The target is bovine allograft inflammatory factor 1.

Target sequence: SETRDLQGGKAFGLRKAQQEERINEINQQFLDDPKYSSDEDLPSKLEAFKKKYMEFDLNEDGGIDIMSLKRMMEKLGVPKTHLELKKLIMEVSSGPGETFSYSDFLKMMLGKRSAILKMILMYEEKAREQEKPTGLPAKKAISELP

Starting minibinder: NDDDDDDEKEERREMIIELLPLLFLLEFMRQNPEANPGFSPREIRILTRIASAMLDELLAQIN

Here is the predicted structure of the unmutated complex.
Amino acid sequence: SETRDLQGGKAFGLRKAQQEERINEINQQFLDDPKYSSDEDLPSKLEAFKKKYMEFDLNEDGGIDIMSLKRMMEKLGVPKTHLELKKLIMEVSSGPGETFSYSDFLKMMLGKRSAILKMILMYEEKAREQEKPTGLPAKKAISELP
Amino acid sequence: NDDDDDDEKEERREMIIELLPLLFLLEFMRQNPEANPGFSPREIRILTRIASAMLDELLAQIN
């Protein structure tokens, strides 16, 4: 068999085709899900999400690889070093394994704006509680502007 | 006392698992206005900095 001689280009193309097929299956699951079907734009949104997700360099499991994560942080203006990102990934992968998947990505992107903001506020509040809360004025006068 | 490290590590791990996808979502919304549920560019920058600061705190705990 000559599969070894063909593995360079053919293996890469086969891997990308397999990744796209898995993403298409996940998109179909969301299209069929009554929880999400009320969104009239869902088919076009899912196609756009697929195209953008596939622009990242995906690992064998279809997740975002470390170099793509590094480039994303640079584009966001909050760069992390390669070592910092390795530490983050090692914290996650030494446990049950997965950092996030396309399905998890869709659940976040199709969620309501208030859910995303609420998540951020919860993390901000949790960080404040871990620091000693000694000087916080409880009156909140500056936030009472109508 | 010996169990304290396991609790802290699990809490760190859970926060990383939630913060990394959030940052990915923020970048996706920044580049794709059609996928943005209504955040302004300023709101995306603020949320990005908050999430990044939380990641920085978690990174400082990993030694």
């Amino acid at each position: 068999s000559e599969t070894r001689d063909l593995q360079g280009g053919k293996a890469f193309g086969l891997r990308k085709a397999q990744q796209e097929e898995r993403i298409n299956e996940i998109n179909q699951q969301f299209l069929d899900d009554p929880k999400y079907s009320s969104d009239e734009d869902l088919p076009s949104k899912l196609e756009a999400f697929k195209k953008k997700y596939m622009e990242f360099d995906l690992n064998e499991d279809g997740g975002i690889d470390i170099m793509s994560l590094k480039r994303m942080m640079e584009k966001l203006g909050v760069p992390k070093t390669h070592l910092e990102l390795k530490k983050l990934i090692m914290e996650v992968s030494s446990g049950p394994g997965e950092t996030f998947s396309y399905s998890d990505f869709l659940k976040m992107m199709l969620g309501k704006r208030s859910a995303i903001l609420k998540m951020i506020l919860m993390y901000e509040e949790k960080a404040r509680e871990q620091e000693k809360p000694t000087g916080l004025p409880a009156k909140k006068a500056i936030s009472e502007l109508p | 006392n010996d169990d304290d490290d396991d609790d802290e590590k699990e809490e760190r791990r859970e926060m990383i698992i939630e913060l990394l996808p959030l940052l990915f979502l923020l970048e996706f919304m920044r580049q794709n206005p059609e996928a943005n549920p209504g955040f302004s560019p300023r709101e995306i920058r603020i949320l990005t900095r908050i999430a990044s600061a939380m990641l920085d705190e978690l990174l400082a705990q990993i030694n």

Every structure and outcome described here is computed from a structural model, so the effects are plausible but have not been measured.

We begin with P21→A, in the binder's first helix, where proline lies against the target's F100. The mutant is favored by the calculation and becomes the incumbent, the design we build on. The pose shifts: alanine meets target M108, and binder L20 gains target V92 and F100. Removing a proline probably lets the helix settle differently against this nonpolar surface.

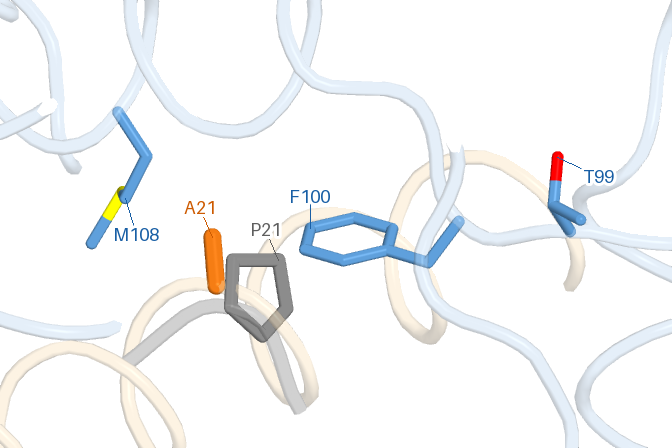
P21→A, with the old side chain gray, the new one orange, and target T99, F100 and M108 blue. Only one of the repeated predictions is pictured each time, with dashes for its possible hydrogen bonds; some don't hold up in repeat predictions, and the text doesn't count them.

On the same helix, E18→Q removes the charge from a glutamate that touches target I116. The prediction is essentially unchanged, and the incumbent stays. Glutamine touches target M108 instead, and the charge seems to matter little here.

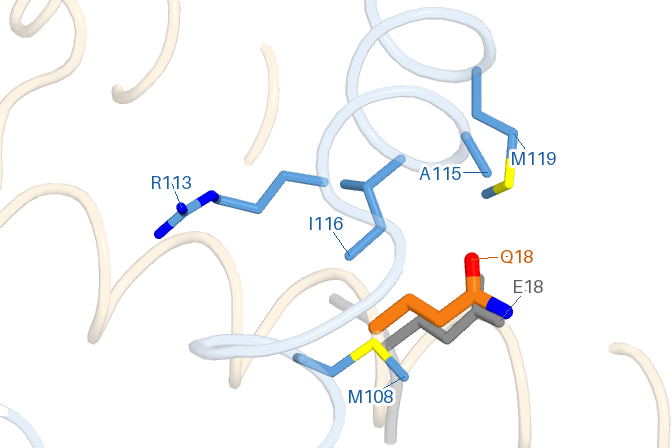
E18→Q near target M108, I116 and M119.

Now take F24→W/I62→A. Binder F24 sits among target Y53, F56, I64, M72 and F105, while I62, in the binder's tail, leans on target K87 and E91. The pair is predicted to destabilize the complex. Tryptophan trades target Y53 for M109, and alanine loses target K87. Either the added bulk or the shortened side chain could be responsible.

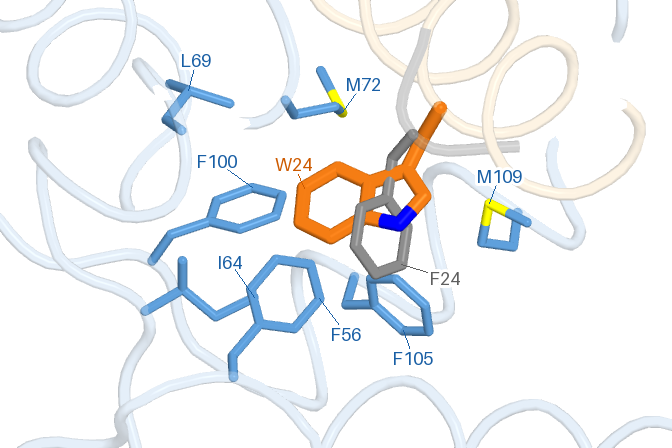
F24→W among target F56, I64, M72, F105 and M109.

E18→L puts a hydrophobic residue in place of the glutamate beside target I116. It comes out level with the incumbent and is set aside. Leucine reaches target M108, I116 and M119, so more nonpolar contact does not automatically bring a predicted gain.

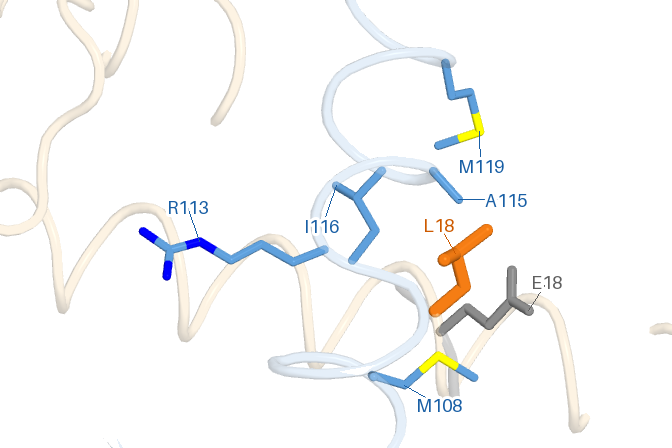
E18→L near target M108, I116 and M119.

In the loop between the binder's helices, N32→Y replaces an asparagine that only grazes target K52. The calculation has no preference, so asparagine stays. Tyrosine finds target A48 and the pose shifts, with gains and losses along the binder's first helix that may cancel.

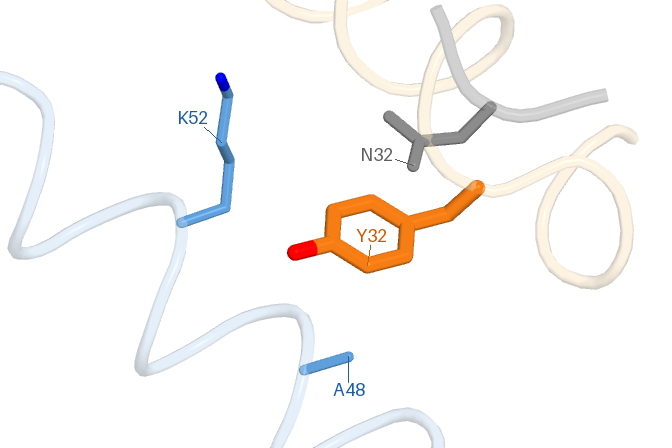
N32→Y beside target A48 and K52.

Back on the first helix, L20→Q changes a leucine in contact with target L69, V92 and F100. This mutant comes out behind in the prediction. The pose moves, and glutamine keeps only F100 of those partners. A polar amide is probably a poor match for this greasy patch.

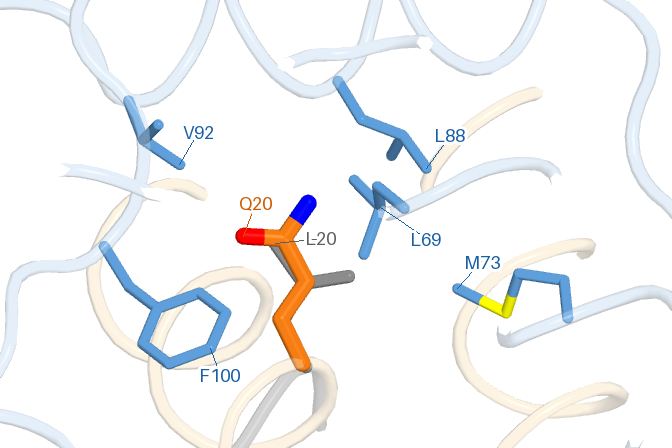
L20→Q with target L69, V92 and F100.

Next door, L19→N alters a leucine that just brushes target I116. The prediction hardly moves, and we keep leucine. Asparagine has no lasting target contact in the shifted pose, which suggests there was little to lose at this position.

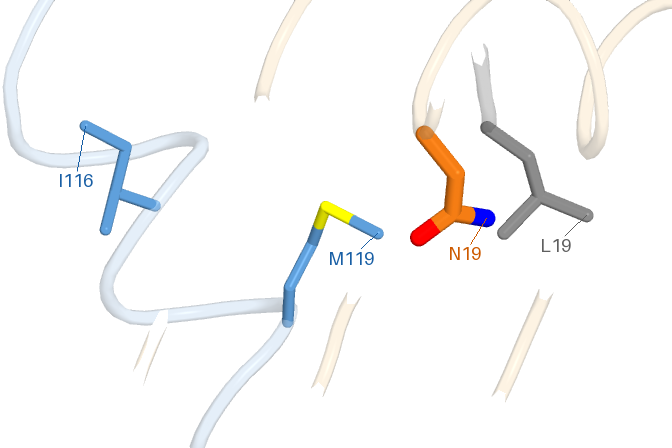
L19→N near target I116 and M119.

L23→I moves the branch point of a first-helix side chain resting on target M73 and L76. It is neither favored nor disfavored. Isoleucine keeps only M73, but the pose shifts and binder E27 forms a salt bridge with target K52, perhaps offsetting the loss.

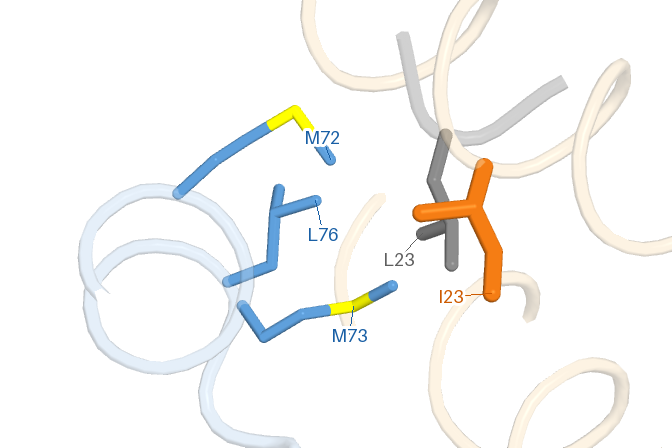
L23→I beside target M72, M73 and L76.

F24→W/I50→R edits both the phenylalanine in the target's hydrophobic pocket and a second-helix isoleucine touching target I120 and Y123. The result is a tie, and neither edit is kept. Tryptophan retains the phenylalanine's partners, while arginine holds only target Y123. The pocket can apparently accommodate a larger ring, which casts suspicion on I62→A in the earlier pair, although neither mutant isolates an edit.

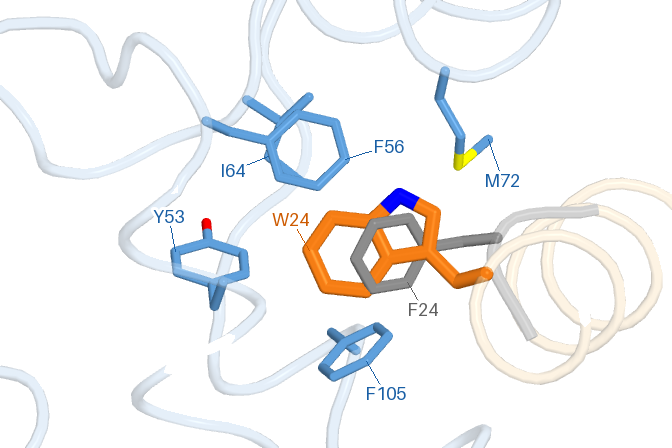
F24→W among target Y53, F56, I64, M72 and F105.

With L23→F, an aromatic ring replaces the leucine against target M73 and L76. Predicted stability is about the same, so leucine remains. The ring keeps both partners and adds target M72; this site appears to accept several hydrophobic shapes.

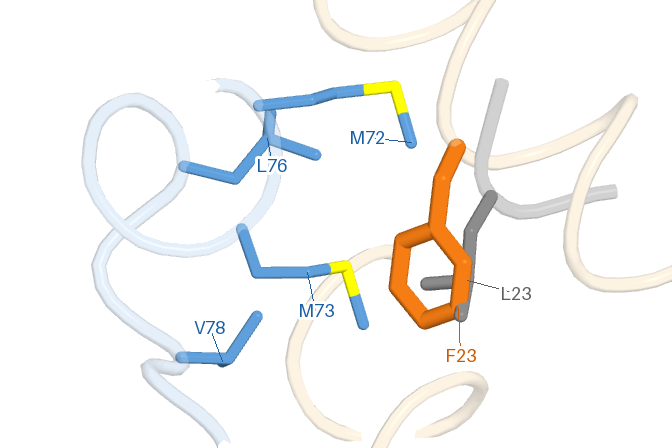
L23→F beside target M72, M73, L76 and V78.

A21→S adds a hydroxyl to the alanine facing target M108. The mutant draws level with the incumbent and is not adopted. Serine still meets M108, consistent with the idea that a small residue free of proline's backbone constraint is enough.

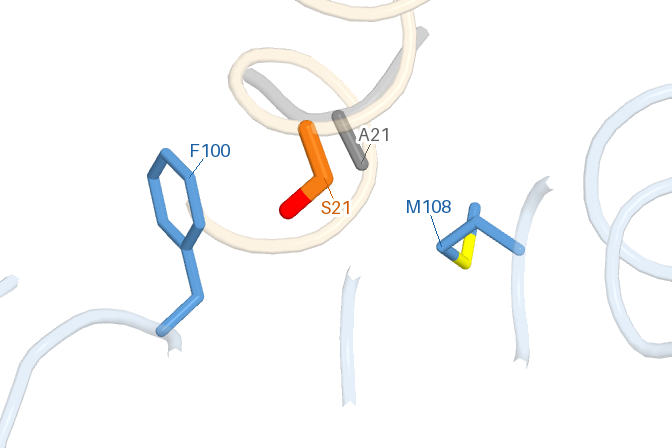
A21→S near target F100 and M108.

F24→H changes the ring surrounded by target Y53, F56, I64, M72 and F105. The calculation disfavors it. Histidine holds only F56 and M72 of these, and binder L20 loses target F100. A smaller, more polar ring likely fills the pocket poorly and costs more to take out of water.

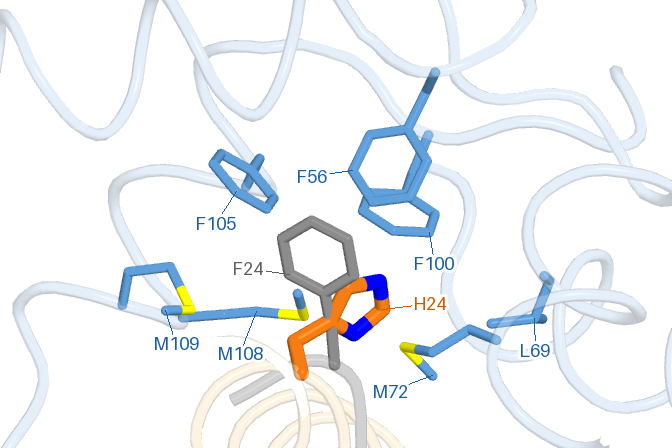
F24→H among target F56, M72, F100 and F105.

We return to the loop with N32→H, where asparagine lightly touches target K52. This edit is predicted to stabilize the complex, and it joins the incumbent. Histidine makes only glancing contact with target E55. A polar interaction with that acid may help, but so faint a contact does not really explain the gain.

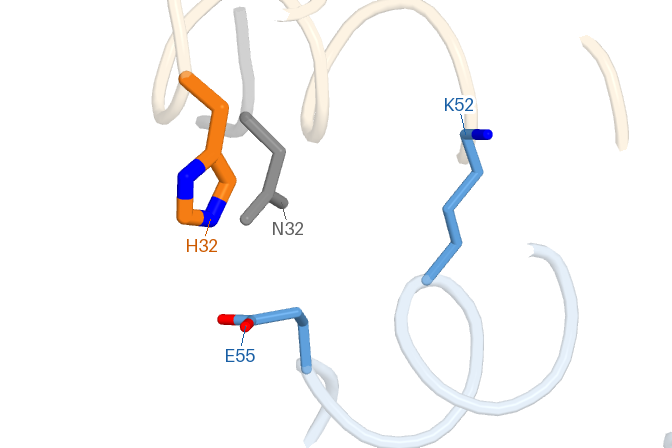
N32→H beside target K52 and E55.

I62→V trims the tail isoleucine lying along target K87 and E91. The calculation sees little difference, and isoleucine stays. Valine keeps E91 and loses K87, so that side-chain contact with the target lysine seems dispensable.

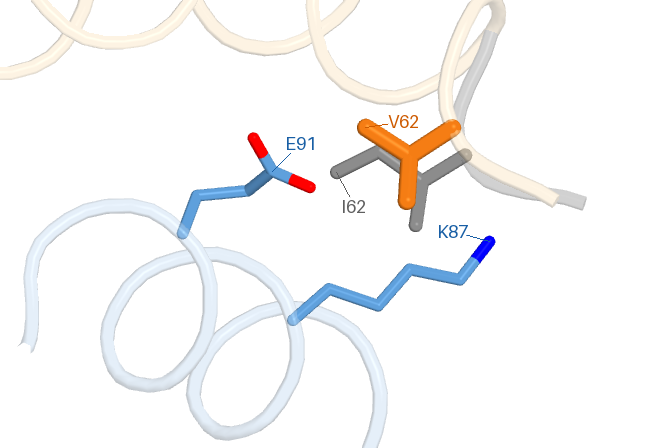
I62→V beside target K87 and E91.

On the second helix, I46→R replaces an isoleucine with no persistent target partner. The mutant comes out ahead in the prediction and is carried forward. Arginine skims target Y123, E124 and A127, and the pose shifts: binder L20 gains target M108, and binder F24 gains target M108 and M109. Meanwhile, binder R12 loses its salt bridge to target E91, and binder R13 leaves target V92. The benefit may come from this repacking, or from placing a positive charge near target E124.

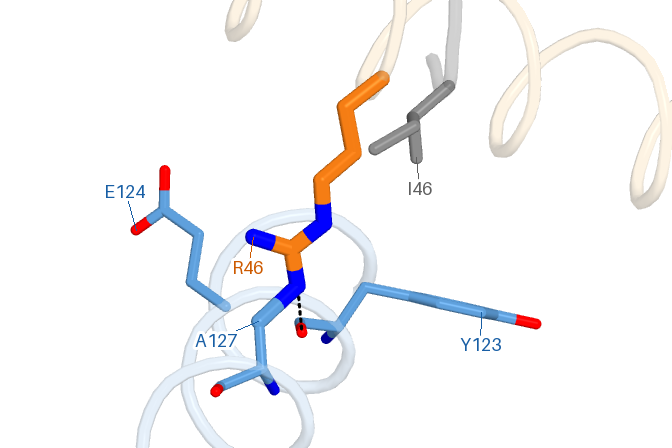
I46→R near target Y123, E124 and A127.

E27→Y/M54→I edits both helices, at a glutamate touching target M72 and L76 and a methionine touching target M119. The calculation favors the pair, and both enter the incumbent. Tyrosine keeps the glutamate's partners and adds target F56 and K75, while isoleucine stays on M119. Binder F28 also gains target F56, and binder R30 hydrogen-bonds to the backbone of target K75. The new ring plausibly extends the hydrophobic interface, but we cannot divide the credit between the edits.

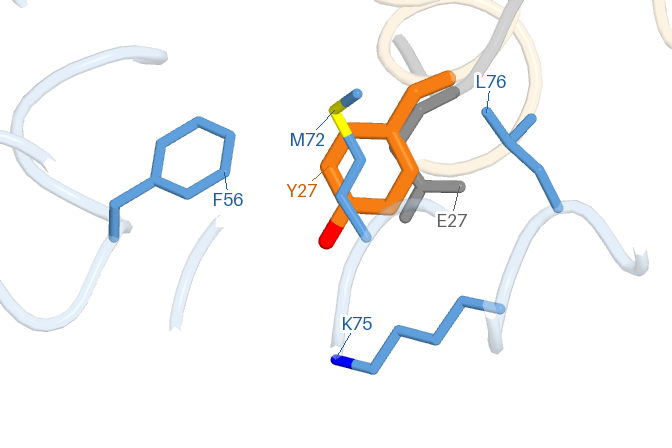
E27→Y among target F56, M72, K75 and L76.

F24→L substitutes an aliphatic side chain for the ring now enclosed by target F56, I64, L69, M72, F100, F105, M108 and M109. It falls far behind in the prediction. Leucine loses target L69, M108 and M109, and binder L20 also lets go of M108. Hydrophobicity alone seems insufficient; the pocket probably needs the reach and flat face of an aromatic ring.

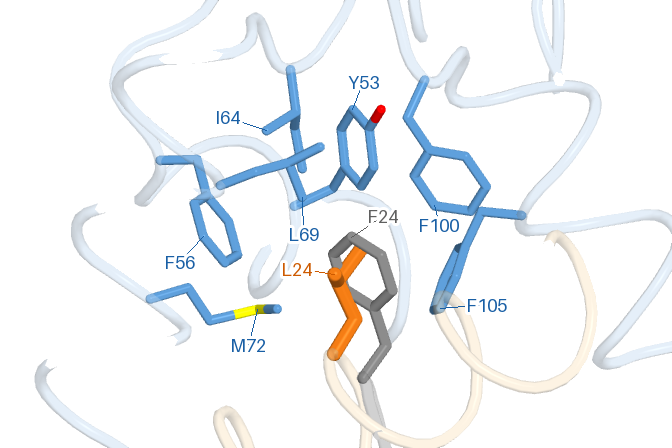
F24→L among target F56, I64, L69, M72, F100 and F105.

E57→G removes a second-helix side chain that has no consistent contact with the target. The predicted outcome is much the same, and glutamate is retained. Glycine makes no regular contact either, so the position likely contributes little to the interface.

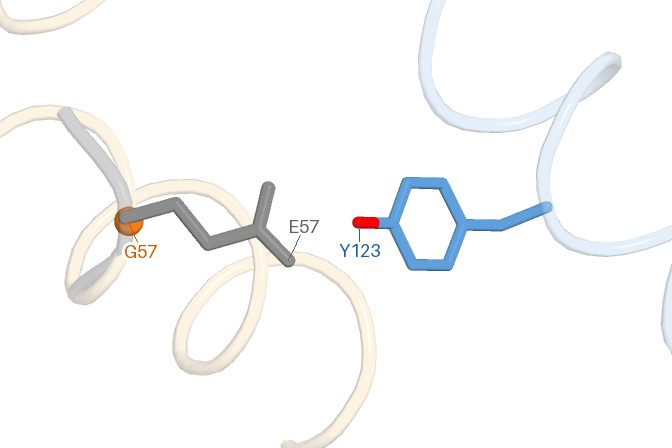
E57→G with target Y123.

The best design therefore carries P21→A/E27→Y/N32→H/I46→R/M54→I. It comes out far ahead of the start in the prediction, with a confidently modelled interface.

Its sequence: NDDDDDDEKEERREMIIELLALLFLLYFMRQHPEANPGFSPREIRRLTRIASAILDELLAQIN

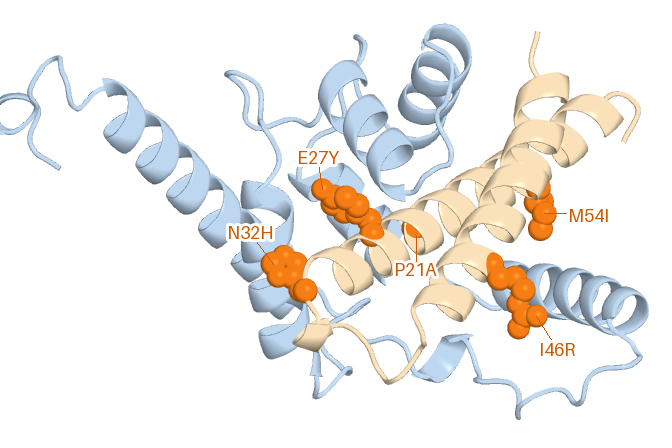
The whole final complex, with the target pale blue, the binder pale orange and the side chains that differ from the start as orange spheres.

So what does this target want? Above all, the predictions favor phenylalanine at binder position 24, in the pocket around target F56, M72, F105 and M109. Beside it, they favor leucine at binder position 20, a small residue such as alanine or serine at 21, and a hydrophobic side chain at 23, where shape is less critical. Tyrosine at 27 is favored in combination with isoleucine at 54.

At the edges, the predictions favor histidine at binder position 32, which hydrogen-bonds to target E55 in the final model, and arginine at 46, whose effect may be indirect. That model also places binder L55 and L59 against target L88 and pairs binder D56 with target K80, though no mutant tests these contacts.

The binder residues to avoid, according to the calculation, are proline at 21, glutamine at 20, and histidine or leucine at 24, as well as tryptophan at 24 combined with alanine at 62.